# Substitutions in a helical minibinder against a YbjN domain protein

Target, a YbjN domain-containing protein from Paracoccaceae: MKSPVTTAPLALALSLTAMPLWAQQADPESLQRQAMLLGPARMETAAGQLSIFGESGAASYVALATGPDCTETGSACDRIQFQAVAPPVEGDPVADWQADGLGGTLATGTDGWLVLSDETTLGDPAAAFEDWASLMAEFQARFGR

Starting binder, 70 residues: QKEKRKRLREKFYEILFLQKLFLKNTGSKEEAARIFKEMMKEVVEEMEEEADEEDEEEMRRMYEKFLNFV

Backbone model:
Amino acid sequence: MKSPVTTAPLALALSLTAMPLWAQQADPESLQRQAMLLGPARMETAAGQLSIFGESGAASYVALATGPDCTETGSACDRIQFQAVAPPVEGDPVADWQADGLGGTLATGTDGWLVLSDETTLGDPAAAFEDWASLMAEFQARFGR
Amino acid sequence: QKEKRKRLREKFYEILFLQKLFLKNTGSKEEAARIFKEMMKEVVEEMEEEADEEDEEEMRRMYEKFLNFV
């Protein structure tokens, strides 16, 4: 039965070759289009990096496009990092966020402000921004004023 | 009126702290000041439209402190 393993691994290998789709790169127009679906958005080149300044619901966020071949105009970027902030609250919101398995990373800054961060791939820019919008909705529900 | 002014003040501080994060992540004071000055100007203009004379002076002081922040 050593030969049957070869057939099954080939099928699994074909499934694993779908992983190169995760290394797919986005263009700046697709990134801008996705950000605009969430709310008003502005694209800037700052410090040699494409930055997106957007809104999701009533809250603002910043996104930084990155990647080994990512240009300052946002071509060939394969990762994106989102960040948003909220004012301090009582209790232990970081522990609550982690305990609830909500995704992203919630942290406290030096002045007590909350920082929500998430980094993901741009193989599917729509999925990346949709996931961020979901995180932002929960963030605003817990910490919006 | 009073609720709108509260939301605008909260927006002001949200933008200020996003600027602090952006500066930390990129290290570029000049770019952070340029970009967030434009974002903050819009918020301040709305706050001035909703404010009375006393609120306008406070808002002007906040904006001037923001321009000198970095």

The site lay mainly on the target's β-strands, where F53, L64, V85 and W113 offered nonpolar surface among polar residues such as S60 and Q83 and charged ones such as R42, E44 and the loop residue D111. Binder helix 1 supplied most contacts, including those of L18, L21 and F22, while helix 2 lay against target E44, A46 and F53.

All structures and binding changes described here were computed, and none was measured experimentally. Each round modified the best design so far, termed the baseline, and was compared with it.

## Helix 1 and the adjoining loop

Round 1 introduced Y13F, which left predicted binding essentially unchanged. Either ring rested against target W113, suggesting that the tyrosine hydroxyl contributed little. The starting design remained the baseline.

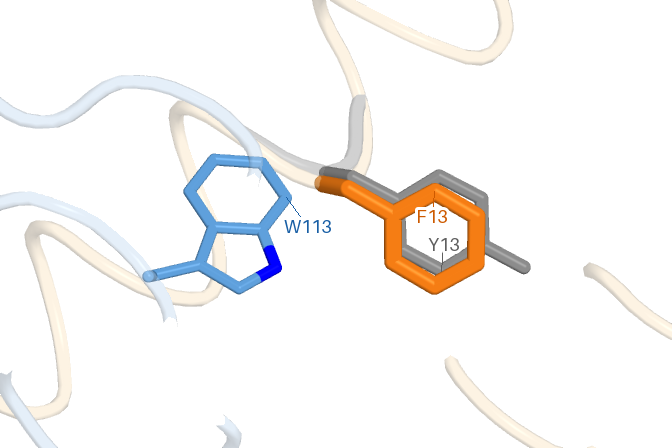
Y13F beside target W113, with the old side chain in gray, the new one in orange and the target in blue. Each close-up shows one of several predicted models, with close polar atoms joined by dashes; the description keeps to bonds found in a majority of the models.

In round 2, T26F was predicted to bind more weakly and was dropped. The threonine had only grazed target A47 and Q49, and phenylalanine merely brushed A47. Elsewhere, binder K11 gained a salt bridge to target E55, but binder F22 lost its contact with target S51. The larger ring may have disturbed nearby packing without finding a surface of its own.

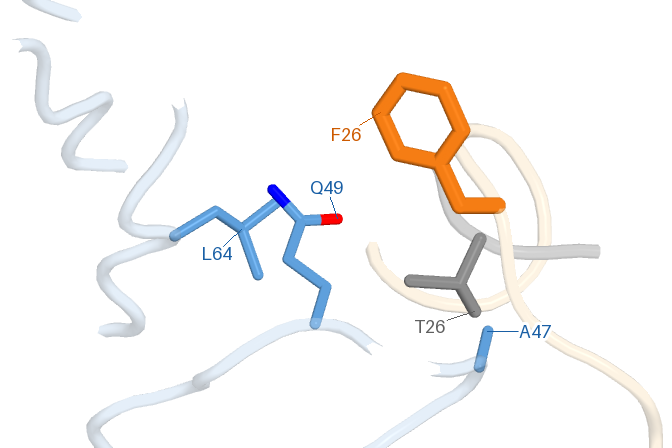
T26F with target A47, Q49 and L64.

F17H, in round 3, was predicted to bind more tightly. Phenylalanine had lain against target D111 and W113. Histidine packed against V85 and W113 and formed hydrogen bonds to D111 and W113, although binder I35 lost a backbone hydrogen bond to target R42. An imidazole ring combines a flat face with polar nitrogens, which plausibly suited this partly polar patch. H17 was carried forward.

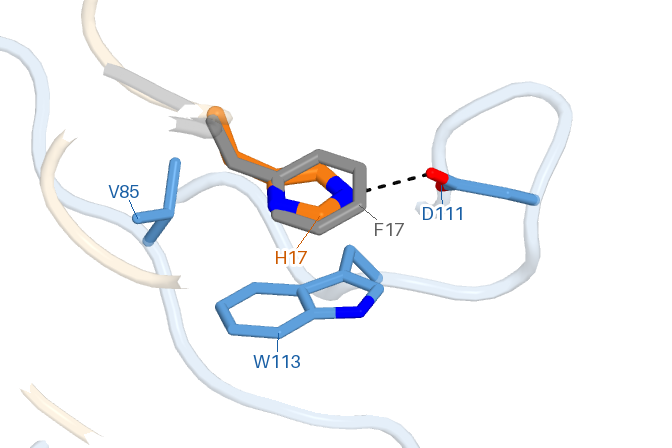
F17H with target V85, D111 and W113.

Round 4 combined Q19L, N25Q and S28A and came out ahead in the prediction. Binder L19 reached target F53, whereas the glutamine had lacked a stable partner. Binder Q25 kept the contact with target L64 and moved its hydrogen bond from Q83 to Q81. In the binder's loop, A28 settled against target A46, where serine had only skimmed A47. Binder L18 also gained target Y61, while binder F22 and F36 lost V62 and F53, respectively. Added nonpolar contact may explain the gain, but no substitution could be credited alone. All three entered the baseline.

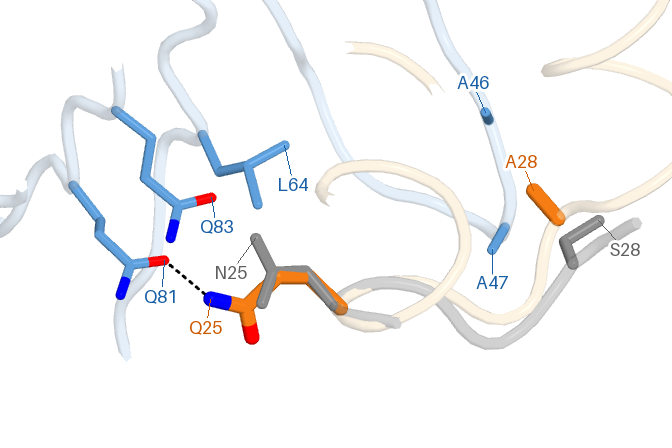
N25Q and S28A with target A46, A47, L64, Q81 and Q83.

## The W113 patch and the acidic residues of helix 2

The round 5 variant, carrying H17R, A28G and E42K, was a far poorer predicted binder and was discarded. Arginine retained the packing against target V85 and W113 but exchanged the W113 hydrogen bond for a salt bridge to D111. Glycine gave up most of the contact with target A46, and binder L21 lost target V115. The charge reversal at binder position 42 removed a salt bridge to target R42. Any of these changes could have contributed.

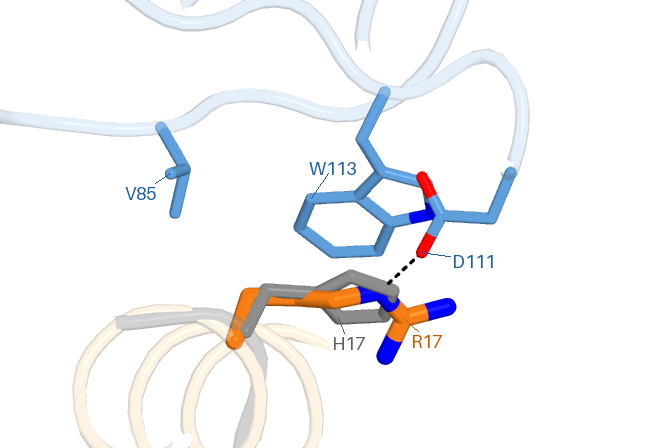
H17R with target V85, D111 and W113.

In round 6, Y13E, E31D and K65S together made no appreciable difference to the prediction, and the baseline stood. Binder E13 still lay against target W113 and D31 against target A46, while position 65, on helix 3, had no lasting target contact in either form. Position 13 thus appeared not to require an aromatic ring.

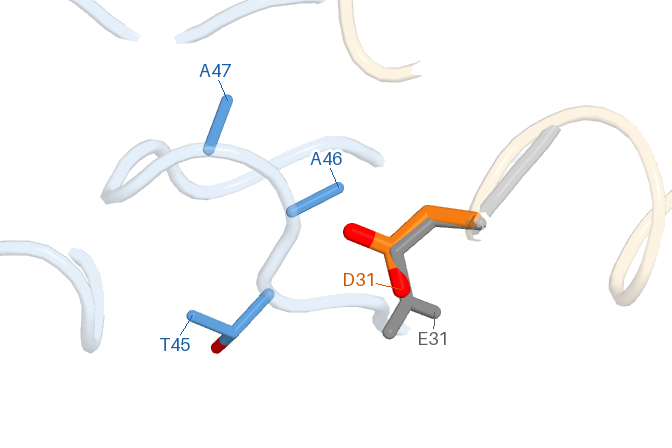
E31D with target T45, A46 and A47.

E42D, tested alone in round 7, was computed to be unfavorable and was not retained. The binder's glutamate had paired with target R42, whereas aspartate found no stable partner. The charge was the same, so a side chain shorter by one methylene probably lacked the necessary reach.

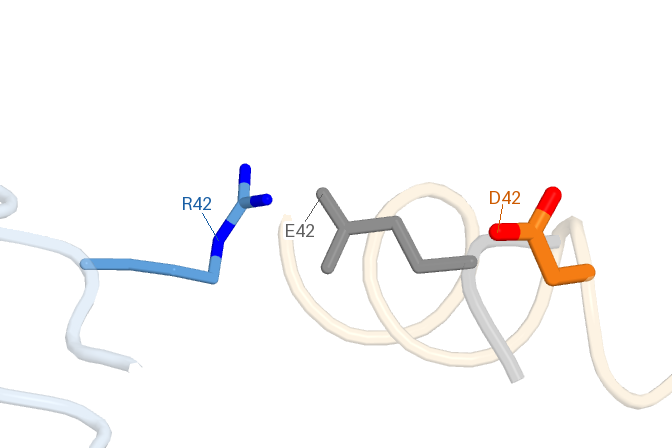
Binder substitution E42D with target R42.

## Helix 1 across the strand surface

With E14R, H17N and I35R, the round 8 design was predicted to bind far worse and was rejected. Binder E14 had hydrogen-bonded to the backbone of target S60, but arginine lay against W113 instead, and binder K11 lost its hydrogen bonds to target A58 and S60. Binder N17 kept only the packing against target W113. Binder R35 still met target F53, but lost E44 and placed a positive charge near R42. Lost hydrogen bonds and charge repulsion were both plausible causes.

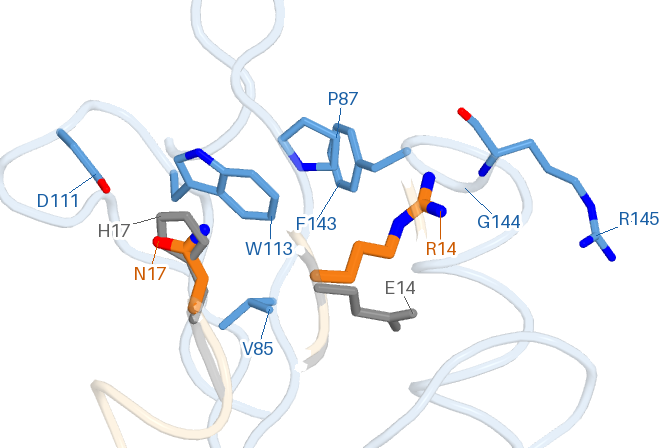
E14R and H17N with target V85, P87, D111, W113 and F143 to R145.

Round 9 introduced E10T, E14D and L18M, which fell far behind in the prediction and were not kept. Binder T10 made closer contact with target R145, but the shortened D14 no longer bonded to the backbone of target S60. Binder K11 also lost its bond to S60, while gaining a salt bridge to target E55. Methionine at binder position 18 retained target S60 and Y61 but not A84 and V85. The length of glutamate, the branched shape of leucine, or both may have mattered.

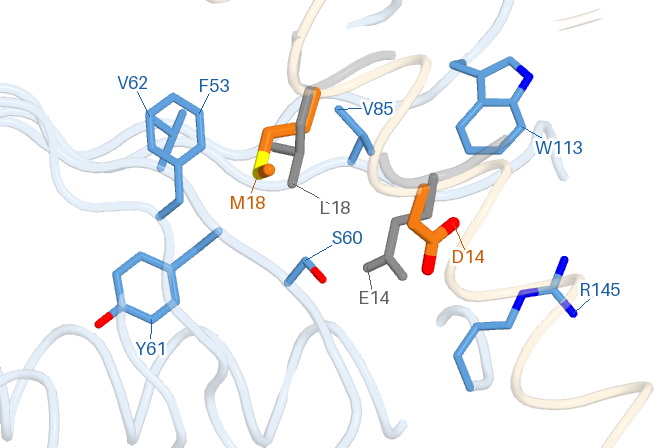
L18M and E14D with target F53, S60, Y61, V62, V85, W113 and R145.

L21S, in round 10, was predicted to bind about as well as the baseline. Leucine had packed against target Q83, V85 and V115, whereas serine formed a hydrogen bond to Q83. Binder H17 and F22 also gained contacts with target D111 and V62, respectively. These gains may have offset the lost nonpolar surface. The baseline kept L21.

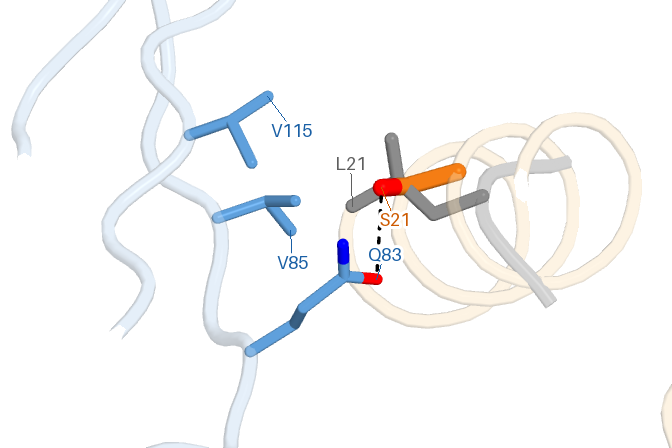
L21S with target Q83, V85 and V115.

In round 11, the combination of E10D, F22L and E31N was computed to be strongly unfavorable and was set aside. Binder F22 had spanned target A46, S51, F53 and L64, but leucine reached only the last two. Binder N31 made only glancing contacts with target T45 to A47, and D10 lost a marginal contact with target R145. Binder A28 did gain target A47. Removal of the broad aromatic ring was a plausible cause, although it was not tested alone.

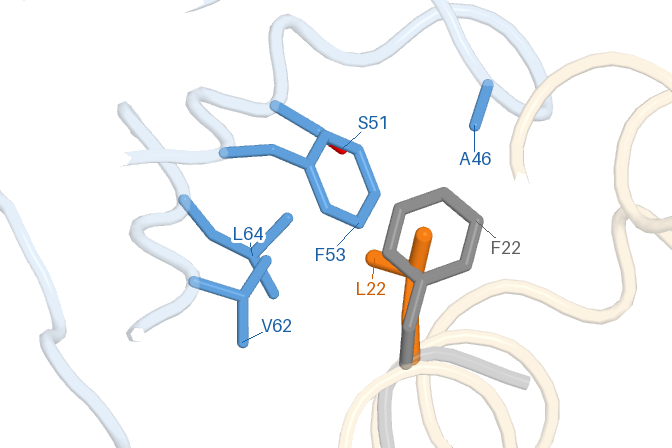
F22L with target A46, S51, F53, V62 and L64.

Round 12 tested E10N, which was neutral in the prediction and was not adopted. The glutamate had scarcely reached target R145, and asparagine made no persistent contact, consistent with a peripheral position.

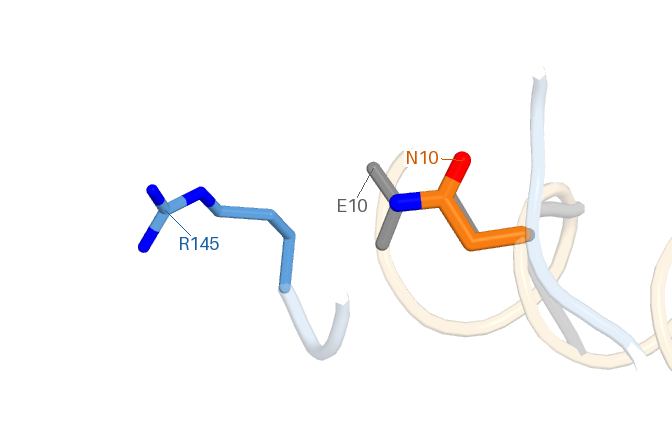
E10N with target R145.

## Helix 2, its following loop and the surface around F53

M39R, in round 13, gave a poorer predicted binder. Methionine had rested on target F53, whereas arginine formed a salt bridge to target E55. The ion pair, which would have to compete with water, apparently did not replace what methionine provided at the aromatic ring. M39 was retained.

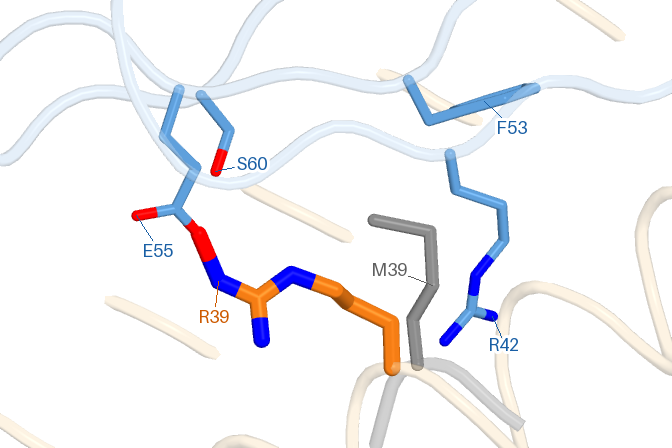
M39R with target R42, F53, E55 and S60.

In round 14, E48G was predicted to weaken binding and was dropped. Neither residue at this binder loop position had a stable target contact, so the contacts did not explain the result. Greater backbone flexibility with glycine was one possibility.

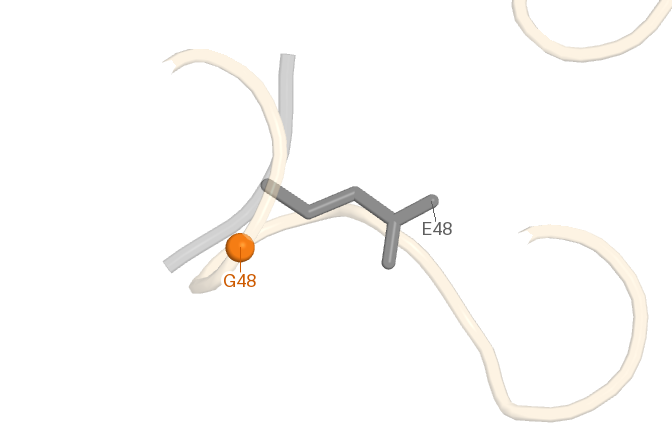
E48G in a binder loop, with no target residue near enough to be drawn.

The round 15 substitution, E31A, came out behind in the prediction and was not kept. Glutamate had packed against target A46, which alanine hardly reached. Binder F22 also lost A46, although binder E10 gained a salt bridge to target R145. Aspartate had preserved the A46 contact in the neutral round 6 variant, so covering A46 seemed more important than the exact length of the acid.

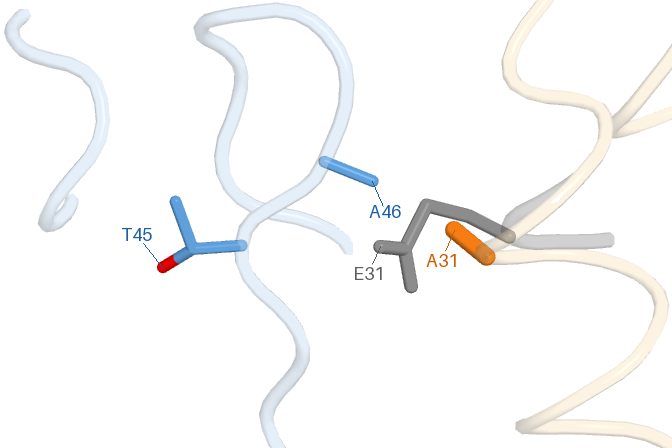
E31A with target T45 and A46.

Round 16 brought together E14Y, M39A and E42Q, and the design was predicted to bind far more weakly. Tyrosine lay against target V85, A86, P87 and W113 but gave up the S60 backbone hydrogen bond. Binder K11 exchanged its bonds to target A58 and S60 for a salt bridge to E55. Binder A39 no longer reached target F53, and Q42 lost the salt bridge to target R42. The new aromatic packing apparently could not offset these combined losses, and the baseline was unchanged.

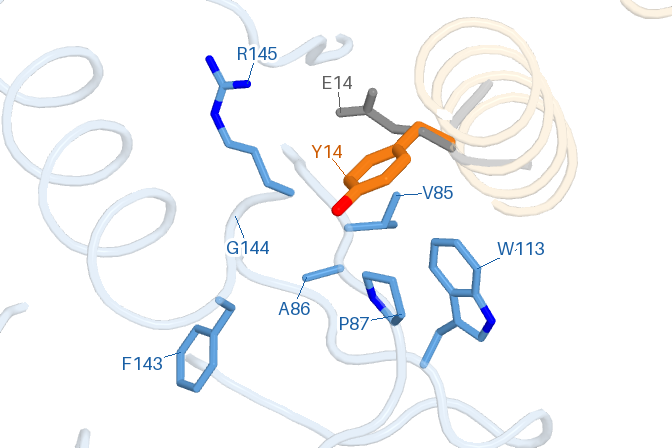
E14Y with target V85, A86, P87, W113 and F143 to R145.

M39L, in round 17, was computed to be unfavorable, so methionine stayed. Leucine kept the contact with target F53 and added one with target R42, against which binder E38 also packed. The contacts therefore did not account for the decline, though the unbranched, flexible methionine may have fitted the ring better.

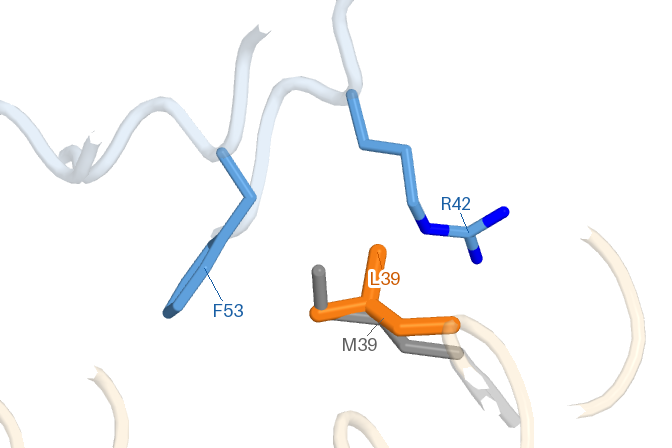
M39L with target R42 and F53.

In round 18, R34K was predicted to bind worse and was not adopted. Arginine had formed a salt bridge to target E44 despite lying near the like-charged target R42, whereas lysine only grazed E44. The longer reach and broader charged group of arginine probably sustained that pairing.

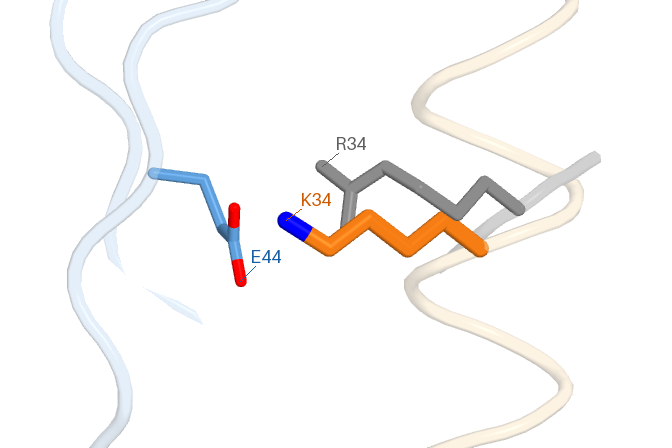
R34K with target E44.

## The final interface

The best design was the round 4 baseline, which carried F17H, Q19L, N25Q and S28A. It was predicted to bind far better than the starting design, and its interface was modelled with confidence.

Final binder: QKEKRKRLREKFYEILHLLKLFLKQTGAKEEAARIFKEMMKEVVEEMEEEADEEDEEEMRRMYEKFLNFV

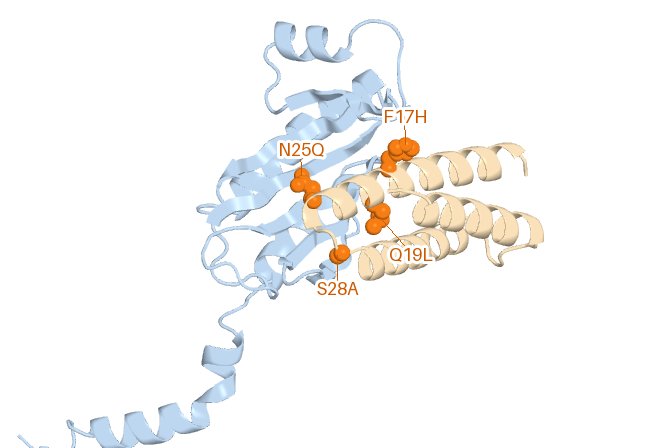
The final complex, with the target in pale blue, the binder in pale orange and the side chains that differ from the start as orange spheres.

The predictions favored a binder that covered the target's strands with well-fitted nonpolar side chains. Binder L18 lay across target S60, Y61, A84 and V85, binder L19, F22, I35 and M39 surrounded target F53, and binder A28 and E31 covered target A46. Methionine was preferred to leucine or arginine at position 39, and glutamate to alanine at 31. Support for the other residues in this group came from combined substitutions.

Around this core, the predictions favored polar groups of particular shape and reach: binder H17 at target W113, binder R34 at target E44 and binder E42 at target R42. Binder Q25 bonded to target Q81, and binder K11 and E14 held the target's A58 to S60 segment. Every variant that replaced E14 fared far worse, although each carried other changes.

Binder positions 10, 13, 21 and 65 tolerated some substitutions without gain. The predictions argued against shortening salt-bridge partners, placing a bulky ring at position 26 or putting glycine in the loop at 48. Less directly, they also disfavored shrinking F22 or adding positive charge near target R42.